User: I'd like to understand one surface of a target, the HTH hxlR-type domain-containing protein from Pseudomonadota, and the antibody Fv that covers it. These are the chains, each numbered sequentially from its first residue.
Target: MLLILLENCPRRRIHKILDHKWNSMILYLLSQNPLRTGELQRCMPGISKKMLIQSLKELESYGLINRKVYEVIPPHVSYSLTDIGKKVVEPLFMLYEWADQNEEILDTIEKNMQKTK
Starting design, HC and LC: VH: DVQLQESGPSLVKPSQTLSLTCSVTGDSVSNYIWSWIRKFPGNRLEYMGYVYSARYPFYNPSLKSRISITRDTSKNQYYLDLNSVTTEDTATYYCANGLLTYWGQGTLVTVSA VL: DIVLTQSPATLSVTPGNSVSLSCRASQSVYELLHWYQQKSHESPRLLIKFVDERESGIPSRFSGSGSGTDFTLSINSVETEDFGMYFCQQSYSKLFTFGGGTKLEIK
What does the antibody cover?

Reply: Mostly helical surface, with one loop. HC faces the target's S31, Q32 and N33 and a greasy patch around F93 and M94: HC I33 and Y52 both rest on F93. LC sits over a charged stretch, where its acids E31, D52 and E53 pair with target R42, E53 also reaches R36, and LC K49 pairs with E39. LC F50 lies among these charges, against E39 and C43, while LC K94 meets target E97 and D100. All of this, including every outcome we discuss, is computed from predicted structures scored at the interface, not measured, so real binding remains unknown.

User: Start with HC, I to K at position 33 in CDR-H1 and Y to D at position 52 in CDR-H2. Would the binder bind better or worse after both?

Reply: Worse, apparently; that is the prediction, so the parent stays as it was. Both original side chains pack on target F93. In the candidate, neither new one is placed confidently enough to read its contacts. A likely reason is that charged groups make poor partners for an aromatic ring in a greasy patch. The two changes came together, so their shares can't be separated.

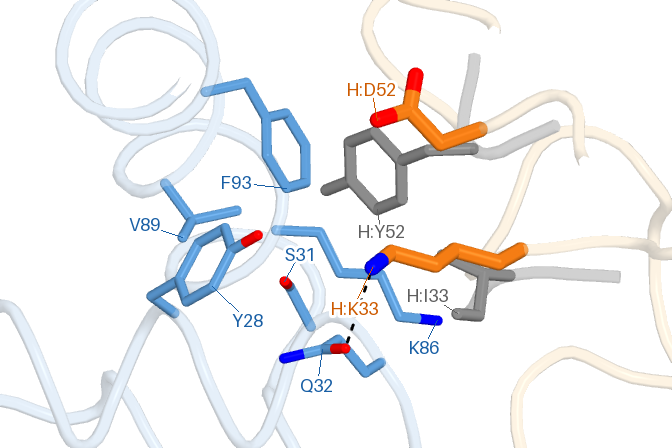
The substitutions I to K at position 33 and Y to D at position 52 of HC, with the old side chains gray, the new ones orange and target residues Y28, S31, Q32, K86, V89 and F93 blue. Here and below, any dashes link polar atoms that lie close in one sampled model; only those that persist from model to model count as bonds in the text.

User: I'm thinking about G to D at HC position 98, in CDR-H3, with F to S at LC position 50, in CDR-L2. Worth it?

Reply: Probably not; binding is predicted to fall, and the parent is kept. HC G98 has no steady contact to lose, but LC F50 packs on target E39 and C43, and its backbone hydrogen-bonds to R42. Neither replacement has a reliable modelled position. Serine is much smaller than phenylalanine, so lost packing may contribute, though the aspartate could matter too.

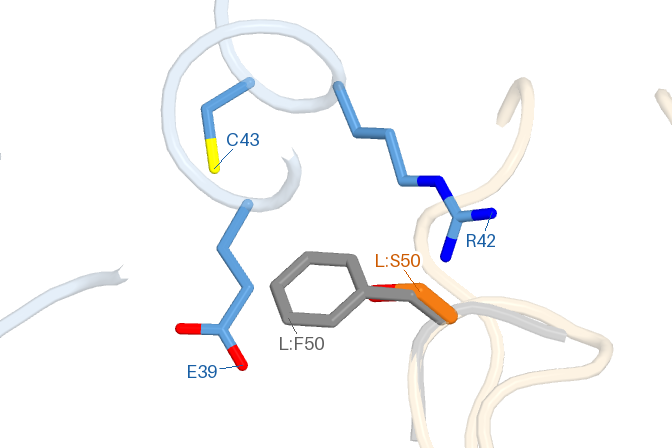
LC F to S at position 50, the variant laid onto the parent's pose, with target residues E39, R42 and C43.

User: Next, two CDR-H2 changes: S to G at HC position 53 and R to Q at HC position 55. Is this variant predicted to be the better binder?

Reply: No, predicted comparable, and the parent carries on unchanged. Neither original residue holds a steady contact in this parent. Afterwards G53 still has none, and Q55 only grazes target M94. With so little contact altered, a flat result is unsurprising.

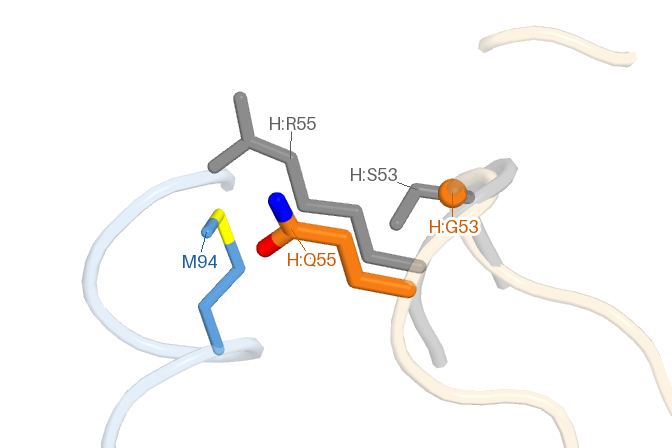
HC S to G at position 53 and R to Q at position 55, the old binder laid onto the new pose, near target residue M94.

User: Predict the outcome of I to H at HC position 33 and Y to M at LC position 30, in CDR-L1, on complex formation with the target.

Reply: Complex formation is predicted to be disfavoured, so the parent stays. HC I33 packs on target F93 and LC Y30 on target P45; neither new side chain is placed with confidence. Histidine is more polar than isoleucine, which may suit the greasy F93 less well, but the LC change could equally share the blame.

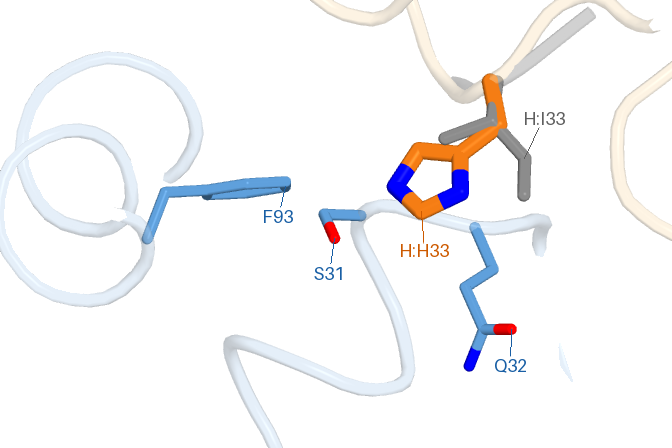
HC I to H at position 33, with target residues S31, Q32 and F93.

User: Same HC position, then, but I to W at 33, along with Y to A at HC position 56 in CDR-H2. Would the binder bind better or worse?

Reply: Better, by prediction, and this candidate becomes the parent. Where I33 touched only target F93, W33 packs on S31, Q32 and F93 and adds hydrogen bonds to S31 and Q32. A56 moves from its predecessor's contact, M94, to F93. Nearby, HC Y50 now packs on F93, while Y52 packs on V89 and hydrogen-bonds to the backbone of K86. A large aromatic that can also hydrogen-bond plausibly suits this mixed surface, though the pair was tested only together.

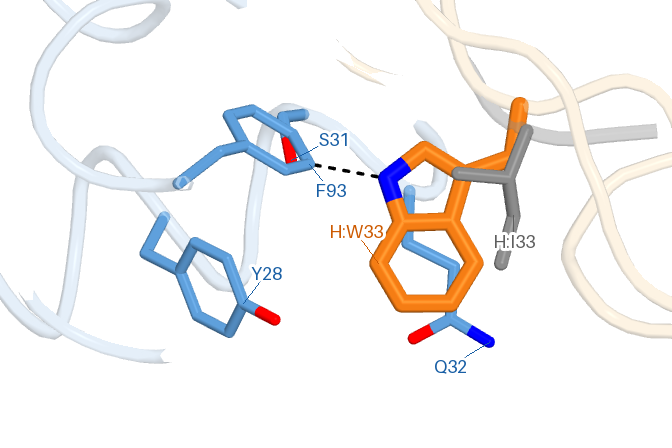
HC I to W at position 33, with target residues Y28, S31, Q32 and F93.

User: I'm thinking about F to W at LC position 96, in CDR-L3. Worth it?

Reply: Not for binding; no change is expected, and the parent stays. F96 only grazes target Q32, and so does W96. Elsewhere HC W33 gains packing on target Y28, and LC K94 on D100, without a predicted benefit overall. A bigger ring seems to add little where the contact is already marginal.

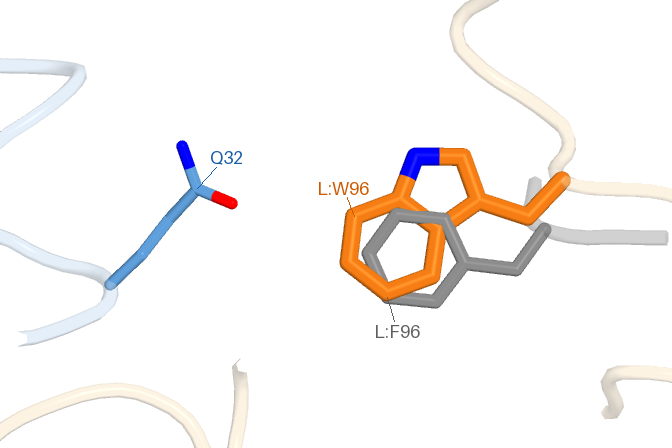
LC F to W at position 96, beside target residue Q32.

User: Take W to R at HC position 34, in CDR-H1, with N to Y at HC position 97, in CDR-H3. Is this variant predicted to be the better binder here?

Reply: Yes, predicted better, and both substitutions are carried forward. The contacts don't explain why. Position 34 has no steady target contact before or after, and Y97 doesn't keep even N97's slight touch on target N33. Around them, HC S53 now packs on F93, and R55 and A56 on M94, but W33 loses its backbone hydrogen bond with S31 and Y52 the one to K86's backbone. Neither change can be credited alone.

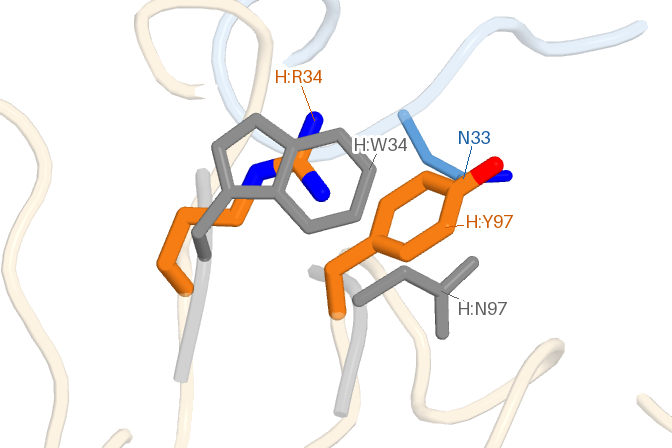
HC W to R at position 34 and N to Y at position 97, with target residue N33.

User: Predict the outcome of K to R at LC position 49, a framework residue, on complex formation with the target.

Reply: It is predicted to leave complex formation unaffected, so the parent remains. K49 forms a salt bridge with target E39, and R49 keeps it, at the price of sitting near the like-charged R36. Other contacts come and go: HC T101 gains a hydrogen bond to target N33, while HC S53 loses one to E90. Preserving the positive charge probably preserves most of what this position offers.

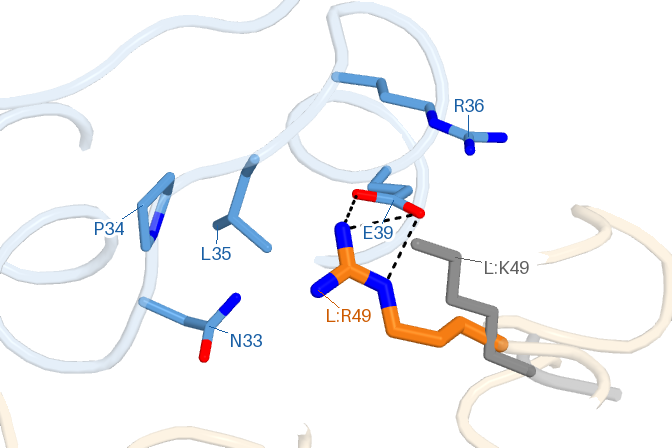
LC K to R at position 49, with target residues N33, P34, L35, R36 and E39.

User: Now Y to G at HC position 32, in CDR-H1. Y32 packs on target Q32, N33 and P34. Would the binder bind better or worse without that side chain?

Reply: Better, according to the prediction, and G32 joins the parent. It is a single change, so the gain belongs to it. G32 itself only brushes S31 and Q32, but its neighbours reorganise. W33 forms a backbone hydrogen bond with target Q32, Y52 regains its hydrogen bond to K86's backbone, and Y97 now packs on N33. In exchange, S53 leaves F93, and R55 and A56 leave M94. The bulky ring may have been crowding better-placed residues.

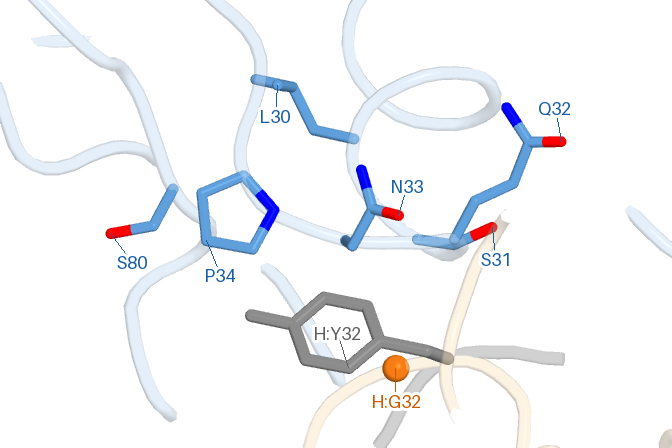
HC Y to G at position 32, with target residues L30, S31, Q32, N33, P34 and S80.

User: I'm thinking about L to G at HC position 100, in CDR-H3, with E to Q at LC position 53, in CDR-L2. Worth it?

Reply: Probably not; a large fall in binding is predicted, and the parent is kept. L100 makes no steady target contact, whereas LC E53 pairs with target R36 and packs on E39, despite the like charge there. Neither new residue is modelled confidently. Glutamine is neutral and cannot form that salt bridge, a plausible part of the loss, but the loop change came with it.

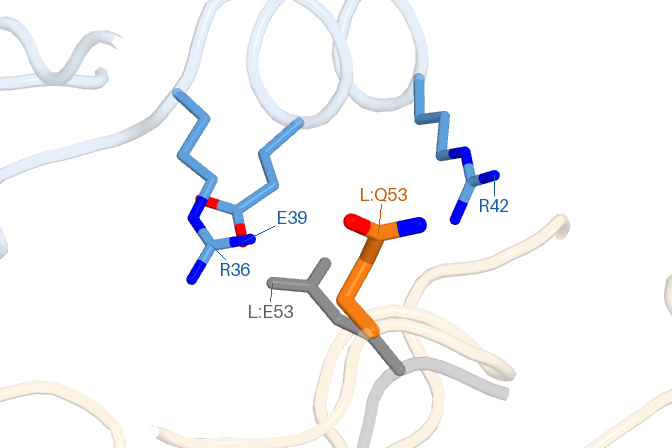
LC E to Q at position 53, with target residues R36, E39 and R42.

User: What about S to T at HC position 30, in CDR-H1, and R to L at LC position 54, in CDR-L2? Is this variant predicted to be the better binder?

Reply: No, predicted comparable, and the parent stays. S30 barely reaches target K86, while T30 hydrogen-bonds to it. LC position 54 has no steady contact either way. One extra polar contact at the edge evidently isn't enough to shift the prediction.

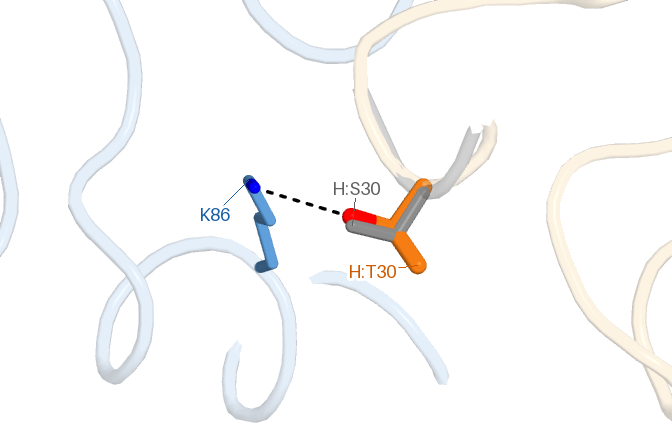
HC S to T at position 30, beside target residue K86.

User: Predict the outcome of that same S to T at HC position 30, now paired with A to K at HC position 54 in CDR-H2.

Reply: Again, complex formation is predicted to be unaffected, and the parent is retained. T30 makes the same hydrogen bond to target K86, and K54, like A54, finds no steady partner. A lysine that meets nothing on the target would be expected to add little.

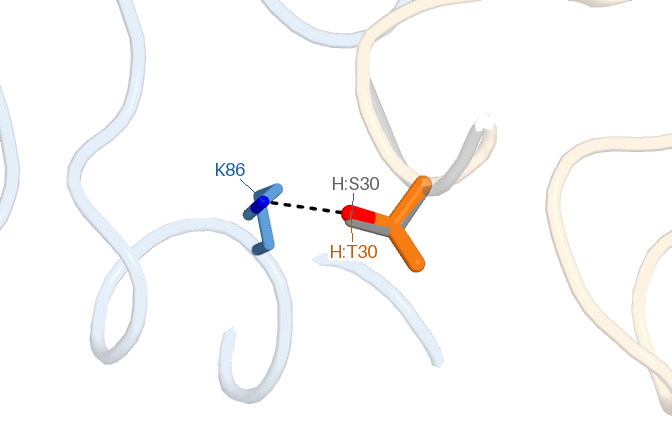
HC S to T at position 30, here tested with A to K at position 54, beside target residue K86.

User: Back to L to G at HC position 100, this time with V to A at LC position 51, in CDR-L2. Would the binder bind better or worse?

Reply: Worse, it is predicted, so the parent holds. Neither position touches the target steadily before or after. The visible cost is next door, where HC L99 stops packing on target N33; HC W33 gains packing on S31. Glycine may loosen the loop that presents L99, but the LC change can't be ruled out as a cause.

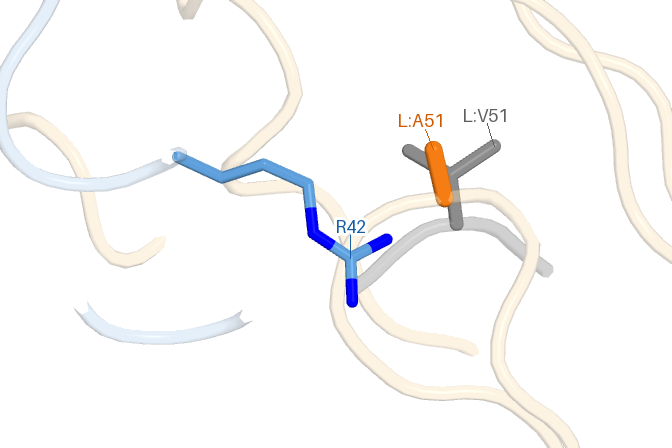
LC V to A at position 51, near target residue R42.

User: I'm thinking about Y to F at HC position 97 and G to P at HC position 98, both in CDR-H3. Worth it?

Reply: Probably not; binding is predicted to fall by a large margin, and the parent stays. Y97 packs on target N33, but F97 has no steady contact. P98 does pack on N33, yet L99 loses both its packing there and its backbone hydrogen bond to N33. Proline is rigid, so it may disturb the loop, though the two changes weren't separated.

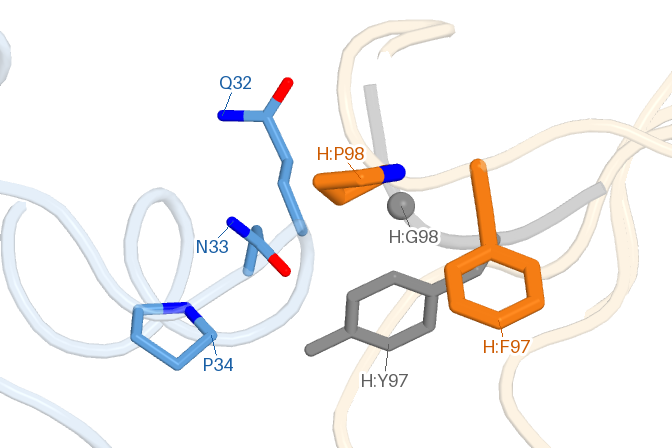
HC Y to F at position 97 and G to P at position 98, with target residues Q32, N33 and P34.

User: And G to D at HC position 32 with Y to I at HC position 97: is this variant predicted to be the better binder?

Reply: No, predicted far worse, and the parent is unchanged. D32 just touches target S31, and I97 loses Y97's packing on N33. HC S30 gains packing on K86, which doesn't compensate. Isoleucine lacks the flat aromatic ring, and aspartate brings bulk and charge where glycine had neither; either could contribute.

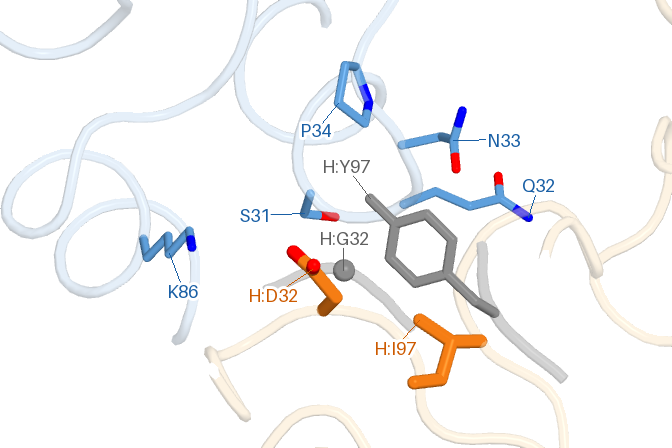
HC G to D at position 32 and Y to I at position 97, with target residues S31, Q32, N33, P34 and K86.

User: Then G to K at HC position 32, on its own. Predict the outcome on complex formation.

Reply: Complex formation is predicted to be strongly disfavoured, and the parent keeps G32. This time the change is isolated. G32 lightly touches target S31 and Q32, whereas K32 has no dependable modelled placement. A long, charged side chain probably doesn't fit where a minimal one does well.

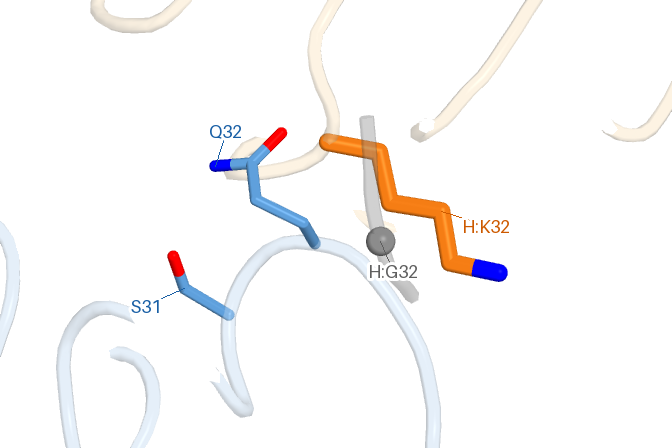
HC G to K at position 32, with target residues S31 and Q32.

User: Next, L to S at HC position 99, in CDR-H3, with K to V at LC position 94, in CDR-L3. Would the binder bind better or worse?

Reply: Neither; it should be similar by prediction, and the parent stays. L99 packs on target Q32 and N33, and S99 replaces that with hydrogen bonds to both, keeping the backbone bond to N33. V94 gives up K94's salt bridges with E97 and D100 and only grazes Y28 and D100. The new polar contacts may offset the lost charge pairs, but the paired test can't show it.

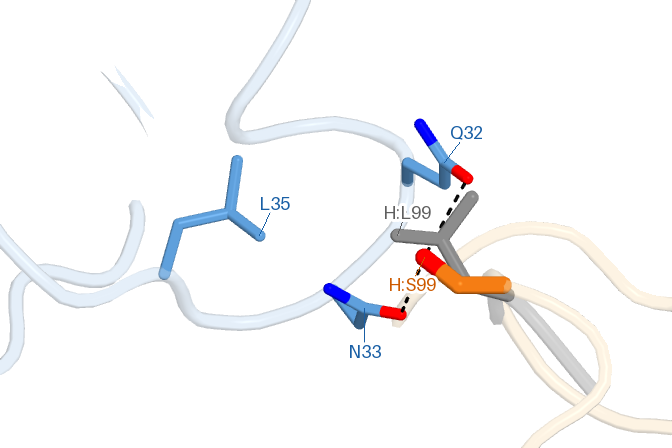
HC L to S at position 99, with target residues Q32, N33 and L35.

User: So which design comes out best overall, and what does this target want from a binder?

Reply: The best is the parent that took up Y to G at HC position 32. It also carries W33, R34, A56 and Y97 in HC, with LC as it began, and is predicted to bind far better than the starting design, through an interface modelled with moderate confidence.
Best design, HC and LC: VH: DVQLQESGPSLVKPSQTLSLTCSVTGDSVSNGWRSWIRKFPGNRLEYMGYVYSARAPFYNPSLKSRISITRDTSKNQYYLDLNSVTTEDTATYYCAYGLLTYWGQGTLVTVSA VL: DIVLTQSPATLSVTPGNSVSLSCRASQSVYELLHWYQQKSHESPRLLIKFVDERESGIPSRFSGSGSGTDFTLSINSVETEDFGMYFCQQSYSKLFTFGGGTKLEIK

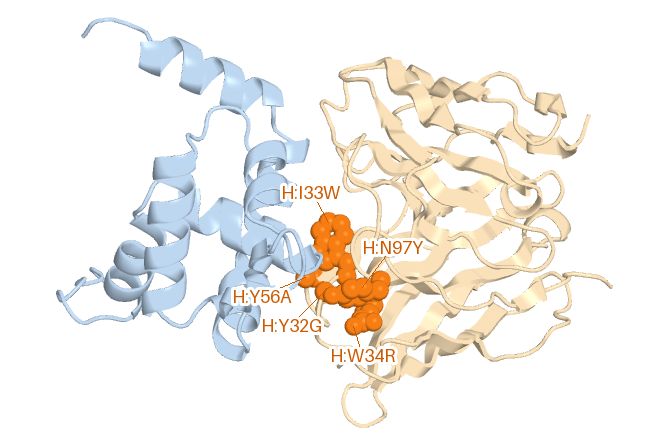
The whole final complex, target pale blue and binder pale orange, with the side chains that differ from the start as orange spheres.

The predictions favor a large aromatic at HC position 33, over target S31, Q32 and F93; lysine and histidine there both appeared in losing pairs. Beside it, they favor glycine at position 32, where tyrosine, lysine and, in a pair, aspartate all fared worse. HC Y52 supports the same patch, and swapping it for aspartate belonged to a losing pair.

In CDR-H3, tyrosine at 97 looks worth keeping: phenylalanine and isoleucine lost heavily, though each had a partner. Position 99 needs to hold target N33, and leucine or serine may serve. Proline at 98 and glycine at 100 are best avoided, with the same caution about partners.

On LC, the target's basic R36 and R42 call for acids at 31, 52 and 53, though only 53 was tested, in a pair. Target E39 wants a positive charge at 49, lysine or arginine alike. An aromatic at 50 appears useful, while the lysine at 94 may be replaceable. Above all, avoid putting charge against the F93 patch or bulk at HC position 32.